Nanobody variants against Colicin D immunity protein domain-containing protein

The target was Colicin D immunity protein domain-containing protein, possibly a single domain of it.

Target sequence: MSIDLINLAKSAAKKEITADDFETKFFEGWRLEGESGVLAKDSKNIADCLYVIFDLAERYTSHPDRESYELDERALRAELEKALKNHGFL

Starting nanobody, numbered sequentially along the chain: QLQLVESGGGLVQAGGSMRLSCAASGSIHHKYYGWHRQAPGKQRELVAAIFGGSTDYDDSVKGRFTISRDNTKNTVYLQMNSLKVEDTAVYYCARFFVLRPELAYWGQGTQVTVSS

In silico complex, binder last:
């Protein structure tokens, strides 16, 4: 289940899904895994990586009139790739 | 820039109902929104929040208030039933970031006055 969220982020970083599709699926998946207790059972490395990914996804926006702390699609993909590499998933 | 405009406040008798609206200038889908209130001489307190399919309520309003949203209108609602004089406050709509609380954005507020 939580590795599914990592794999989702990999797909977004590789341009296999849109940033909007990633955002929708990531938060839906996060909610479901939280409700089922799966998130609480993650290894520290997975949990730390997902924390970074959550922060990135929360700041993503598809709107062109974004704040300085928000990410467009290009920035989101670059930051996802960086987070995945830093935690050994890419 | 994100803009939040609250409406629907006013005067209502105790036991009555009122619905507050918070119109956002952008998409509210998968965003963390909430209502806070501040009574005279008191600290601003969380009333209700909505994030994805999850809601959270302060104990003082559980069973009386319902937060909801309409993603097609980019609007967050607070349905307030069984109002008490103690609910008198300025109600603020806010956008939050779970991991970045310093980035919270607040509306201007709408006054709710509950008379006995």
């Amino acid at each position: 289940m939580s590795i599914d969220l990592i794999n989702l982020a990999k797909s977004a970083a590789k341009k296999e899904i849109t940033a909007d599709d990633f955002e929708t699926k990531f938060f839906e998946g996060w909610r479901l895994e939280g409700e089922s207790g799966v998130l609480a059972k993650d290894s520290k490395n997975i949990a730390d990586c997902l924390y970074v990914i959550f922060d990135l996804a929360e700041r993503y926006t598809s709107h062109p009139d974004r704040e300085s702390y928000e990410l467009d699609e290009r920035a989101l993909r670059a930051e996802l790739e960086k987070a995945l590499k830093n935690h050994g998933f890419l | 820039q994100l803009q939040l405009v609250e409406s629907g406040g006013g005067l209502v008798q105790a036991g009555g109902s009122m619905r507050l609206s918070c119109a956002a200038s952008g998409s509210i889908h998968h965003k963390y929104y909430g209502w806070h209130r501040q009574a005279p001489g008191k600290q601003r307190e969380l009333v209700a929040a909505i994030f994805g399919g999850s809601t959270d309520y302060d104990d003082s309003v559980k069973g009386r208030f319902t937060i909801s949203r309409d993603n097609t209108k980019n609007t967050v609602y607070l349905q307030m039933n069984s109002l008490k004089v103690e609910d008198t406050a300025v109600y603020y709509c806010a956008r939050f970031f779970v991991l970045r609380p310093e980035l919270a954005y607040w509306g201007q507020g709408t006054q709710v006055t509950v008379s006995s």

All structures and binding effects were computed rather than measured, and may be mistaken.

Round 1 changed binder Gly52, a CDR2 residue with no stable target contact, to Leu. Predicted binding improved, and the variant became the running best. Leu52 lay against target Phe27 and Arg31, probably covering surface that glycine could not reach, and binder Tyr105 gained a hydrogen bond to target Glu70.

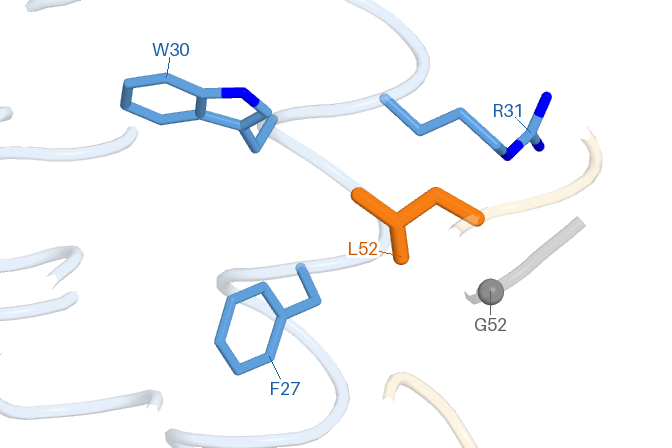
Gly52 to Leu beside target Phe27, Trp30 and Arg31, with the old residue gray, the new orange and the target's blue. Only one of the repeated predictions is pictured each time, with dashes for its possible hydrogen bonds; the discussion ignores those that don't recur across predictions.

In round 2, binder Phe97 in CDR3, which touched target Glu58, Arg59 and Tyr69, became Met. The modelled interaction got weaker. Methionine kept the other contacts but lost Arg59, suggesting that a flat ring spans this patch better than a flexible chain.

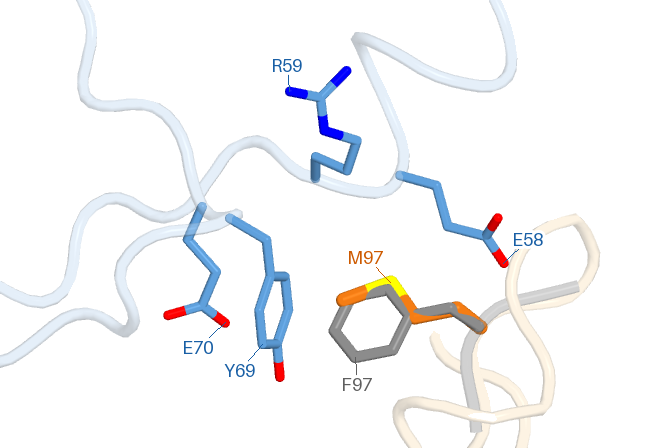
Phe97 to Met, with target Glu58, Arg59, Tyr69 and Glu70.

Round 3 changed binder Leu52, resting against target Phe27 and Arg31, to Met. Predicted binding was reduced. Methionine reached the same residues, so the difference may lie in leucine's branched shape and lower flexibility.

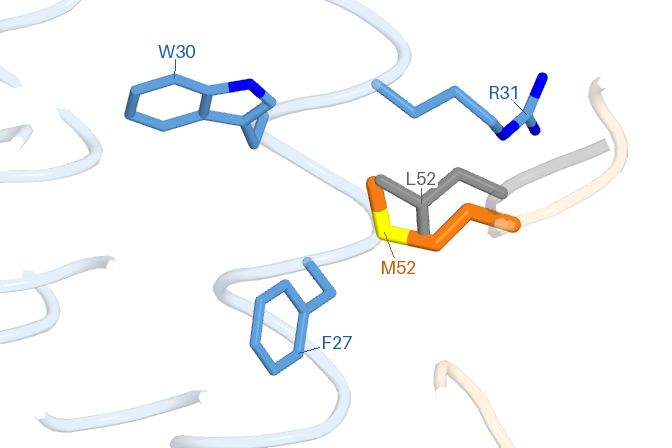
Leu52 to Met, with target Phe27, Trp30 and Arg31.

Binder Leu103, a CDR3 neighbor of target Tyr69, became Ile in round 4. The modelled interface deteriorated. Isoleucine still met Tyr69, but hydrogen bonds near the binder's N terminus rearranged and binder Leu52 lost target Arg31. Branching closer to the backbone may have disturbed the fit.

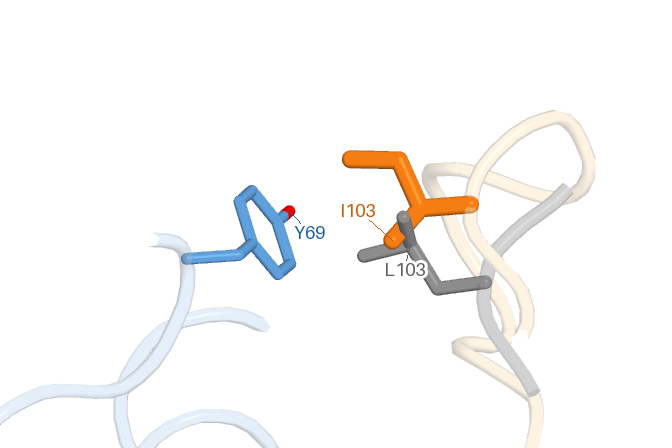
Leu103 to Ile, with target Tyr69.

Round 5 changed binder Arg100 to Leu. This CDR3 arginine formed a salt bridge with target Asp55 while lying against the similarly charged target Arg59. Predicted binding was sharply reduced. Leucine kept only the Arg59 contact, implying that the salt bridge outweighed any repulsion between the arginines.

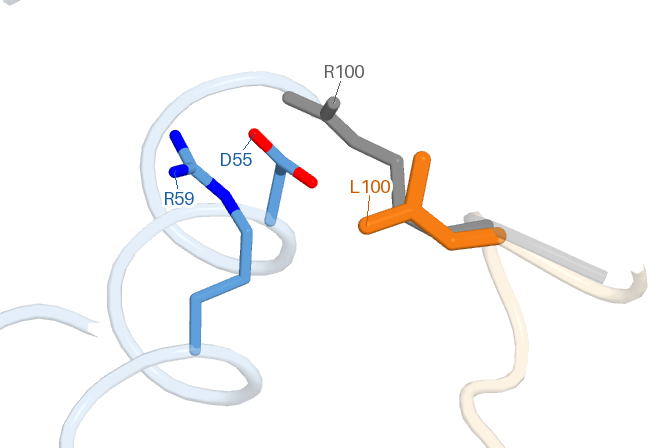
Arg100 to Leu, with target Asp55 and Arg59.

In round 6, binder His30 in CDR1, which contacted target Thr24 and Phe27, became Tyr. The modelled interaction weakened. Tyrosine additionally reached target Glu23, but binder Leu52 lost target Arg31 and binder Tyr105 lost its hydrogen bond to target Glu70. The larger ring may have fitted at the expense of other contacts.

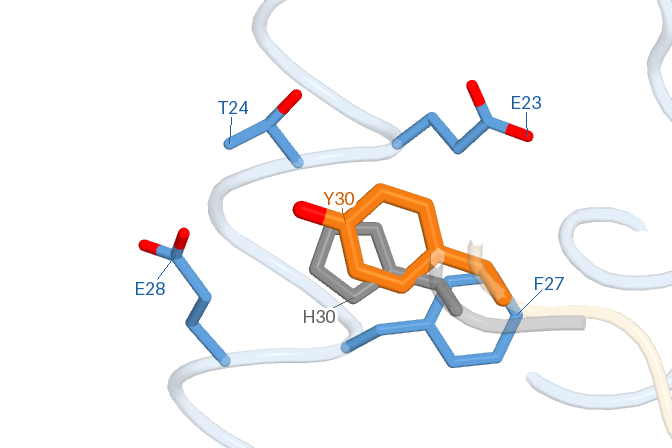
His30 to Tyr, with target Glu23, Thr24, Phe27 and Glu28.

Round 7 combined two binder changes, His30 to Trp and Arg100 to Tyr. The histidine touched target Thr24 and Phe27, and the arginine paired with target Asp55 beside Arg59. The modelled interface deteriorated markedly. Tryptophan added target Glu23 and Glu28, while tyrosine replaced the salt bridge with a hydrogen bond. Losing the charge plausibly mattered, as in round 5, though neither change was tested alone.

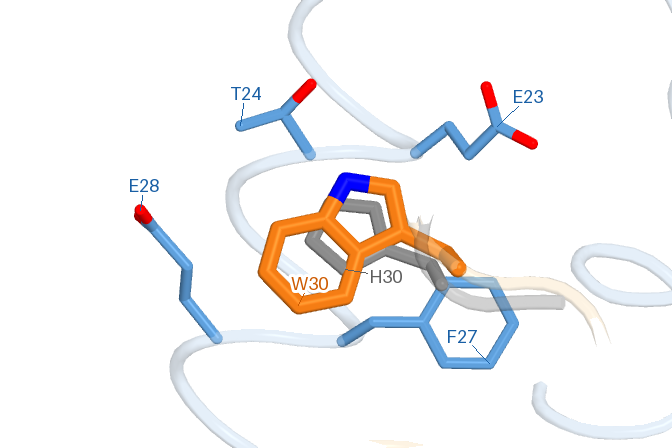
His30 to Trp, with target Glu23, Thr24, Phe27 and Glu28.

Round 8 changed binder Tyr32, a CDR1 residue without a consistent target partner, to Leu. The modelled interaction got stronger, and Leu32 joined Leu52 in the running best. Leucine also lacked a partner, although binder Gln1 now touched target Arg66. The contacts offered no direct explanation, and an effect on loop shape was possible.

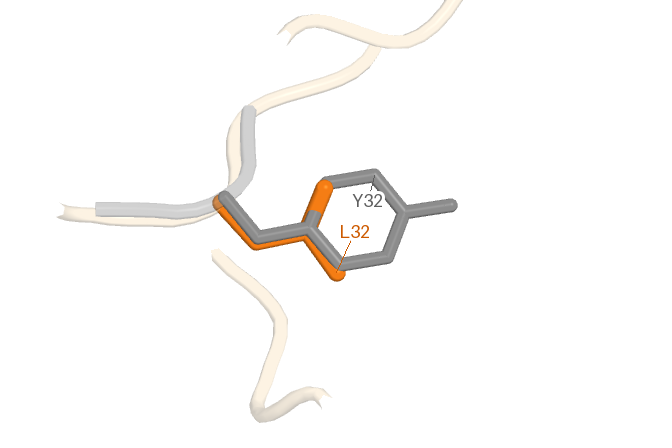
Tyr32 to Leu, with no target residue near enough to draw.

Round 9 changed binder Leu103 to Met and Tyr105 to Asp. The leucine touched target Tyr69, while the tyrosine lay against target Glu67 and Glu70, hydrogen bonding to the latter. Predicted binding fell steeply. Met103 retained its contact, and Asp105 hydrogen bonded to target Tyr69 but sat close to Glu67. Charge repulsion and loss of the ring were plausible causes, but the two changes were not separated.

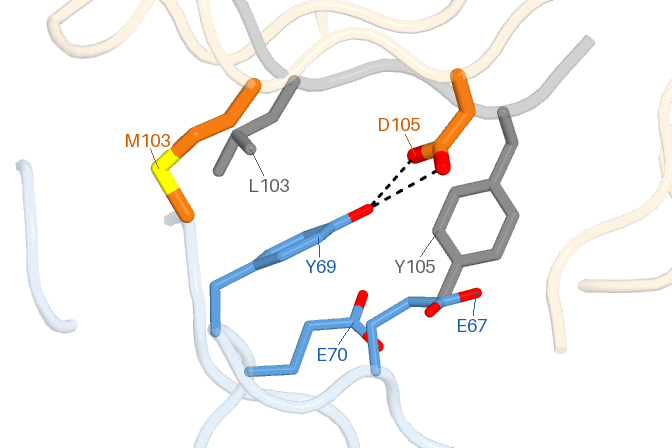
Tyr105 to Asp and Leu103 to Met, with target Glu67, Tyr69 and Glu70.

Binder Arg95 in CDR3, hydrogen bonded to the backbone of target Glu58, became Gly in round 10. The modelled interface deteriorated. Glycine made no lasting contact, the nanobody shifted, and binder Gln1 lost its hold on target Asp65. The arginine probably helped to orient the binder.

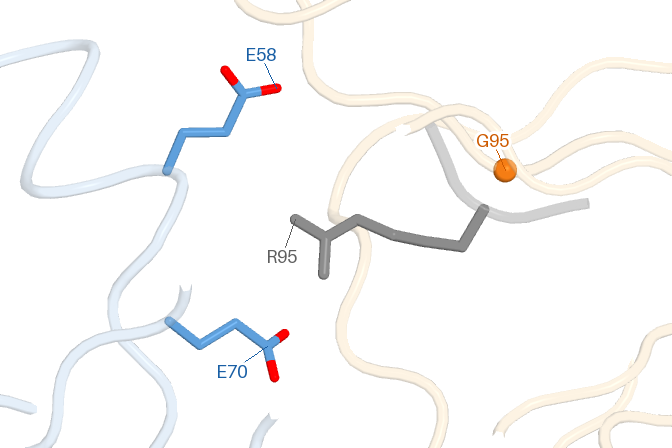
Arg95 to Gly, with target Glu58 and Glu70.

Round 11 changed binder Lys31, the CDR1 salt-bridge partner of target Glu23, to Val. The modelled interaction became much weaker. Valine had no regular contact with the target, presumably because a short, nonpolar side chain could neither reach nor complement the carboxylate.

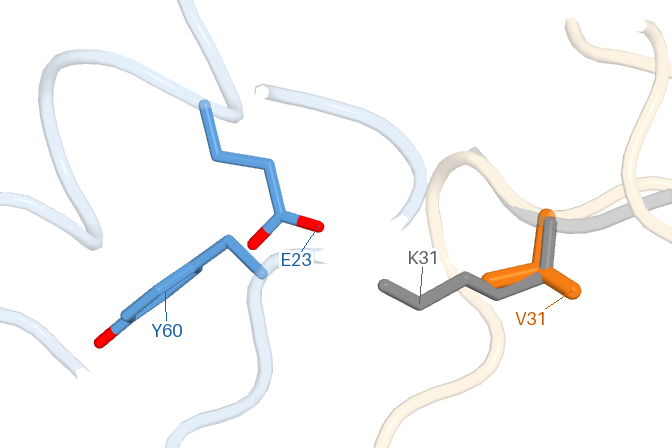
Lys31 to Val, with target Glu23 and Tyr60.

In round 12, binder Leu52, beside target Phe27 and Arg31, became Arg, and binder Leu99 in CDR3 became Ile. Leu99 contacted target Tyr51, Phe54 and Asp55, and its backbone hydrogen bonded to target Glu58. Predicted binding was greatly reduced. Arg52 exchanged its packing for a salt bridge with target Glu28. Ile99 kept the same partners, but binder Phe51 lost target Phe54. The new charge pair apparently did not offset poorer packing, though either change could have been responsible.

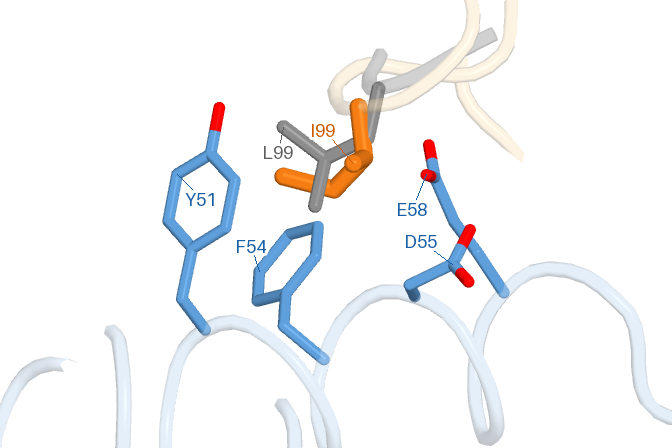
Leu99 to Ile, with target Tyr51, Phe54, Asp55 and Glu58.

Round 13 changed binder Lys31, paired with target Glu23, to Tyr. The modelled interaction got weaker. Tyrosine hydrogen bonded to Glu23 and touched target Phe27, and binder His29 also engaged Glu23. These contacts may have partly replaced the salt bridge, which would explain a smaller loss than with valine.

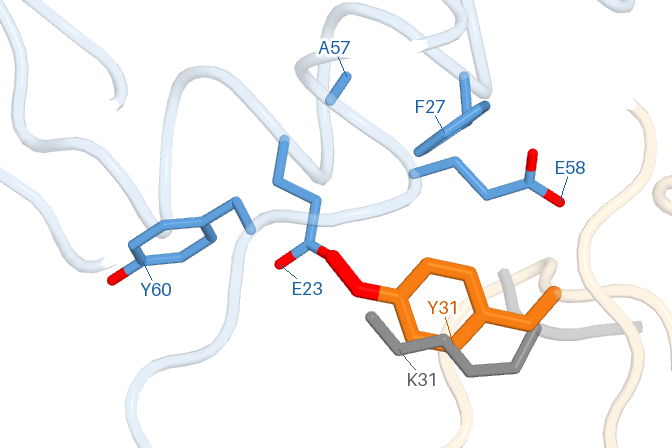
Lys31 to Tyr, with target Glu23, Phe27, Ala57, Glu58 and Tyr60.

Round 14 changed binder His29 to Ala in CDR1 and Phe96 to Arg in CDR3. The histidine had no persistent target contact, and the phenylalanine only grazed target Glu58. The modelled interface improved, and both changes entered the running best. Neither new residue added a contact, although binder Phe51 gained one with target Phe27. The benefit was probably indirect and could not be assigned to either change.

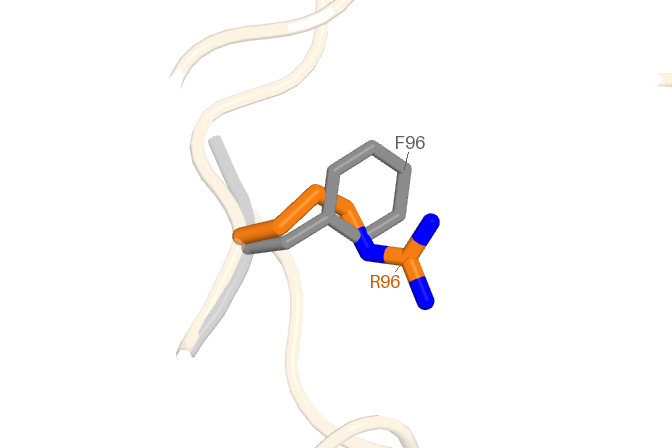
Phe96 to Arg, with no target residue within drawing range.

In round 15, binder Phe97, set against target Glu58, Arg59 and Tyr69, became Asp. A large reduction in predicted binding followed. Aspartate touched only Glu58, bringing two negative charges together. Repulsion on top of lost ring packing would explain why it fared worse than methionine.

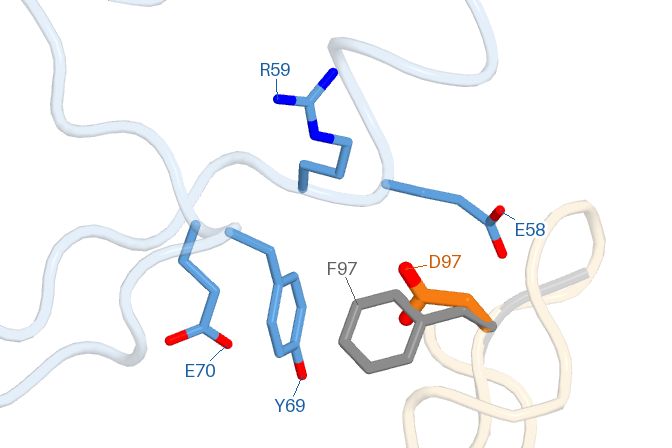
Phe97 to Asp, with target Glu58, Arg59, Tyr69 and Glu70.

Round 16 changed binder Arg95, which hydrogen bonded to the target's Glu58 backbone, to Phe. The modelled interface deteriorated severely. Phenylalanine found no stable partner, while binder His30 lost target Thr24 and binder Phe51 lost target Phe27. Like glycine it could not supply the hydrogen bond, and its rigid bulk may have added a further cost.

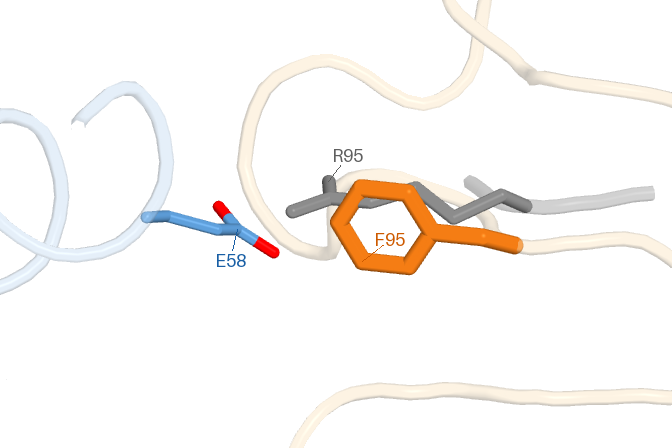
Arg95 to Phe, with target Glu58.

Binder Leu32, which lacked a stable target contact, became Lys in round 17. Predicted binding was essentially unchanged, and the running best kept leucine. Lysine did not engage the target either, suggesting that the gain in round 8 came from removing tyrosine more than from adding leucine.

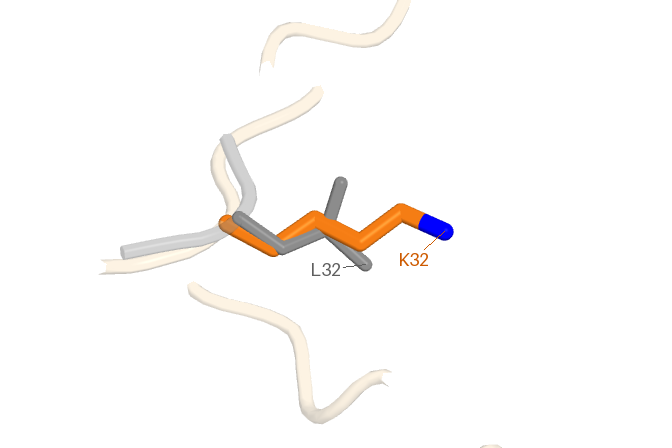
Leu32 to Lys, with no target residue close enough to show.

Round 18 changed binder Leu52, then touching target Arg31, to Gln. The modelled interaction weakened. Glutamine kept that contact and hydrogen bonded to the backbone of target Phe27, but binder His30 and Phe51 lost target Thr24 and Phe27, respectively. The site seemed to suit a compact, nonpolar side chain better.

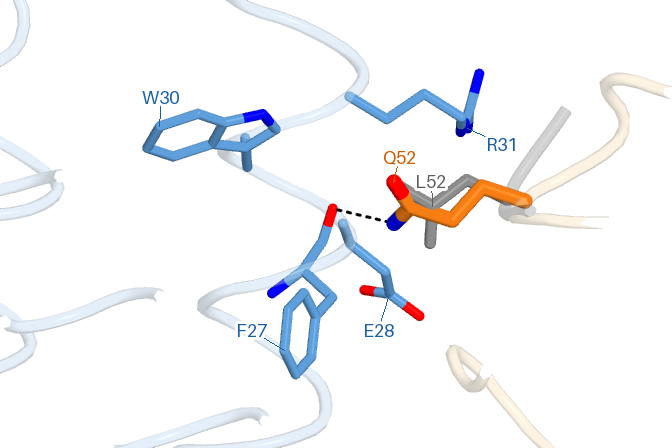
Leu52 to Gln, with target Phe27, Glu28, Trp30 and Arg31.

In round 19, binder Arg96, in marginal contact with target Glu58, became Glu. Predicted binding stayed about the same, and the running best retained arginine. Glutamate was equally peripheral, while binder Leu52 regained target Phe27. Charge at position 96 therefore appeared to matter little.

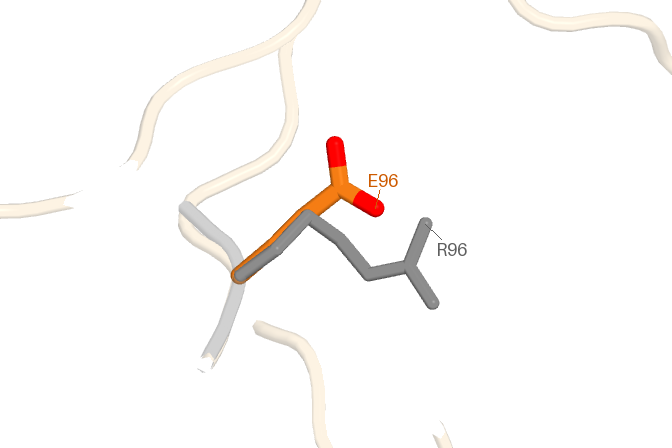
Arg96 to Glu, with no target residue near enough to appear.

The best design overall came from round 14 and carried Gly52 to Leu, Tyr32 to Leu, His29 to Ala and Phe96 to Arg. Its predicted binding was greatly improved over the start, and its interface was modelled with confidence.

Final sequence: QLQLVESGGGLVQAGGSMRLSCAASGSIAHKLYGWHRQAPGKQRELVAAIFLGSTDYDDSVKGRFTISRDNTKNTVYLQMNSLKVEDTAVYYCARRFVLRPELAYWGQGTQVTVSS

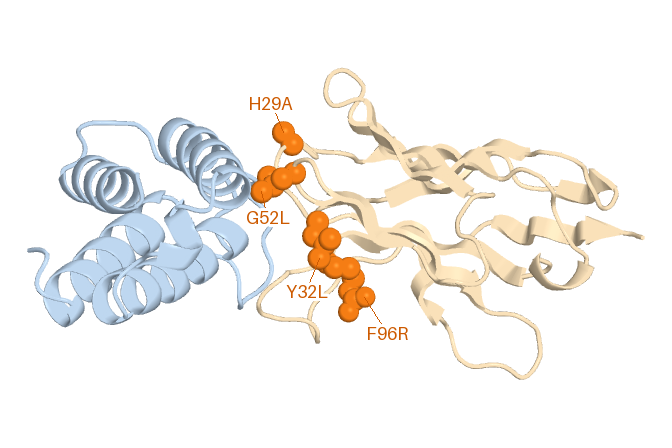
The final complex, with the target pale blue, the binder pale orange and side chains that differ from the start as orange spheres.

Against this target, the predictions favored positive charges placed at specific acidic sites, with binder Lys31 facing target Glu23 and binder Arg100 facing target Asp55. Target Glu58 was a hub, hydrogen bonding with binder Arg95 and the backbones of binder Val98 and Leu99. Around it, the models preferred the aromatic binder Phe97 against target Arg59 and Tyr69, with binder Leu103 alongside, and the best design retained Tyr105 beside target Glu67 and Glu70. Nonpolar binder Phe51, Val98 and Leu99 covered the aromatic patch of target Phe27, Tyr51 and Phe54. At its edge, leucine was the best residue tried at binder position 52, and histidine at position 30.

The predictions disfavored removing either salt bridge, replacing binder Arg95, enlarging binder His30 or pressing an acidic side chain against the target's glutamates. Binder positions 32 and 96 tolerated changes of charge, whereas within the interface, new contacts that displaced existing packing generally came with weaker predicted binding.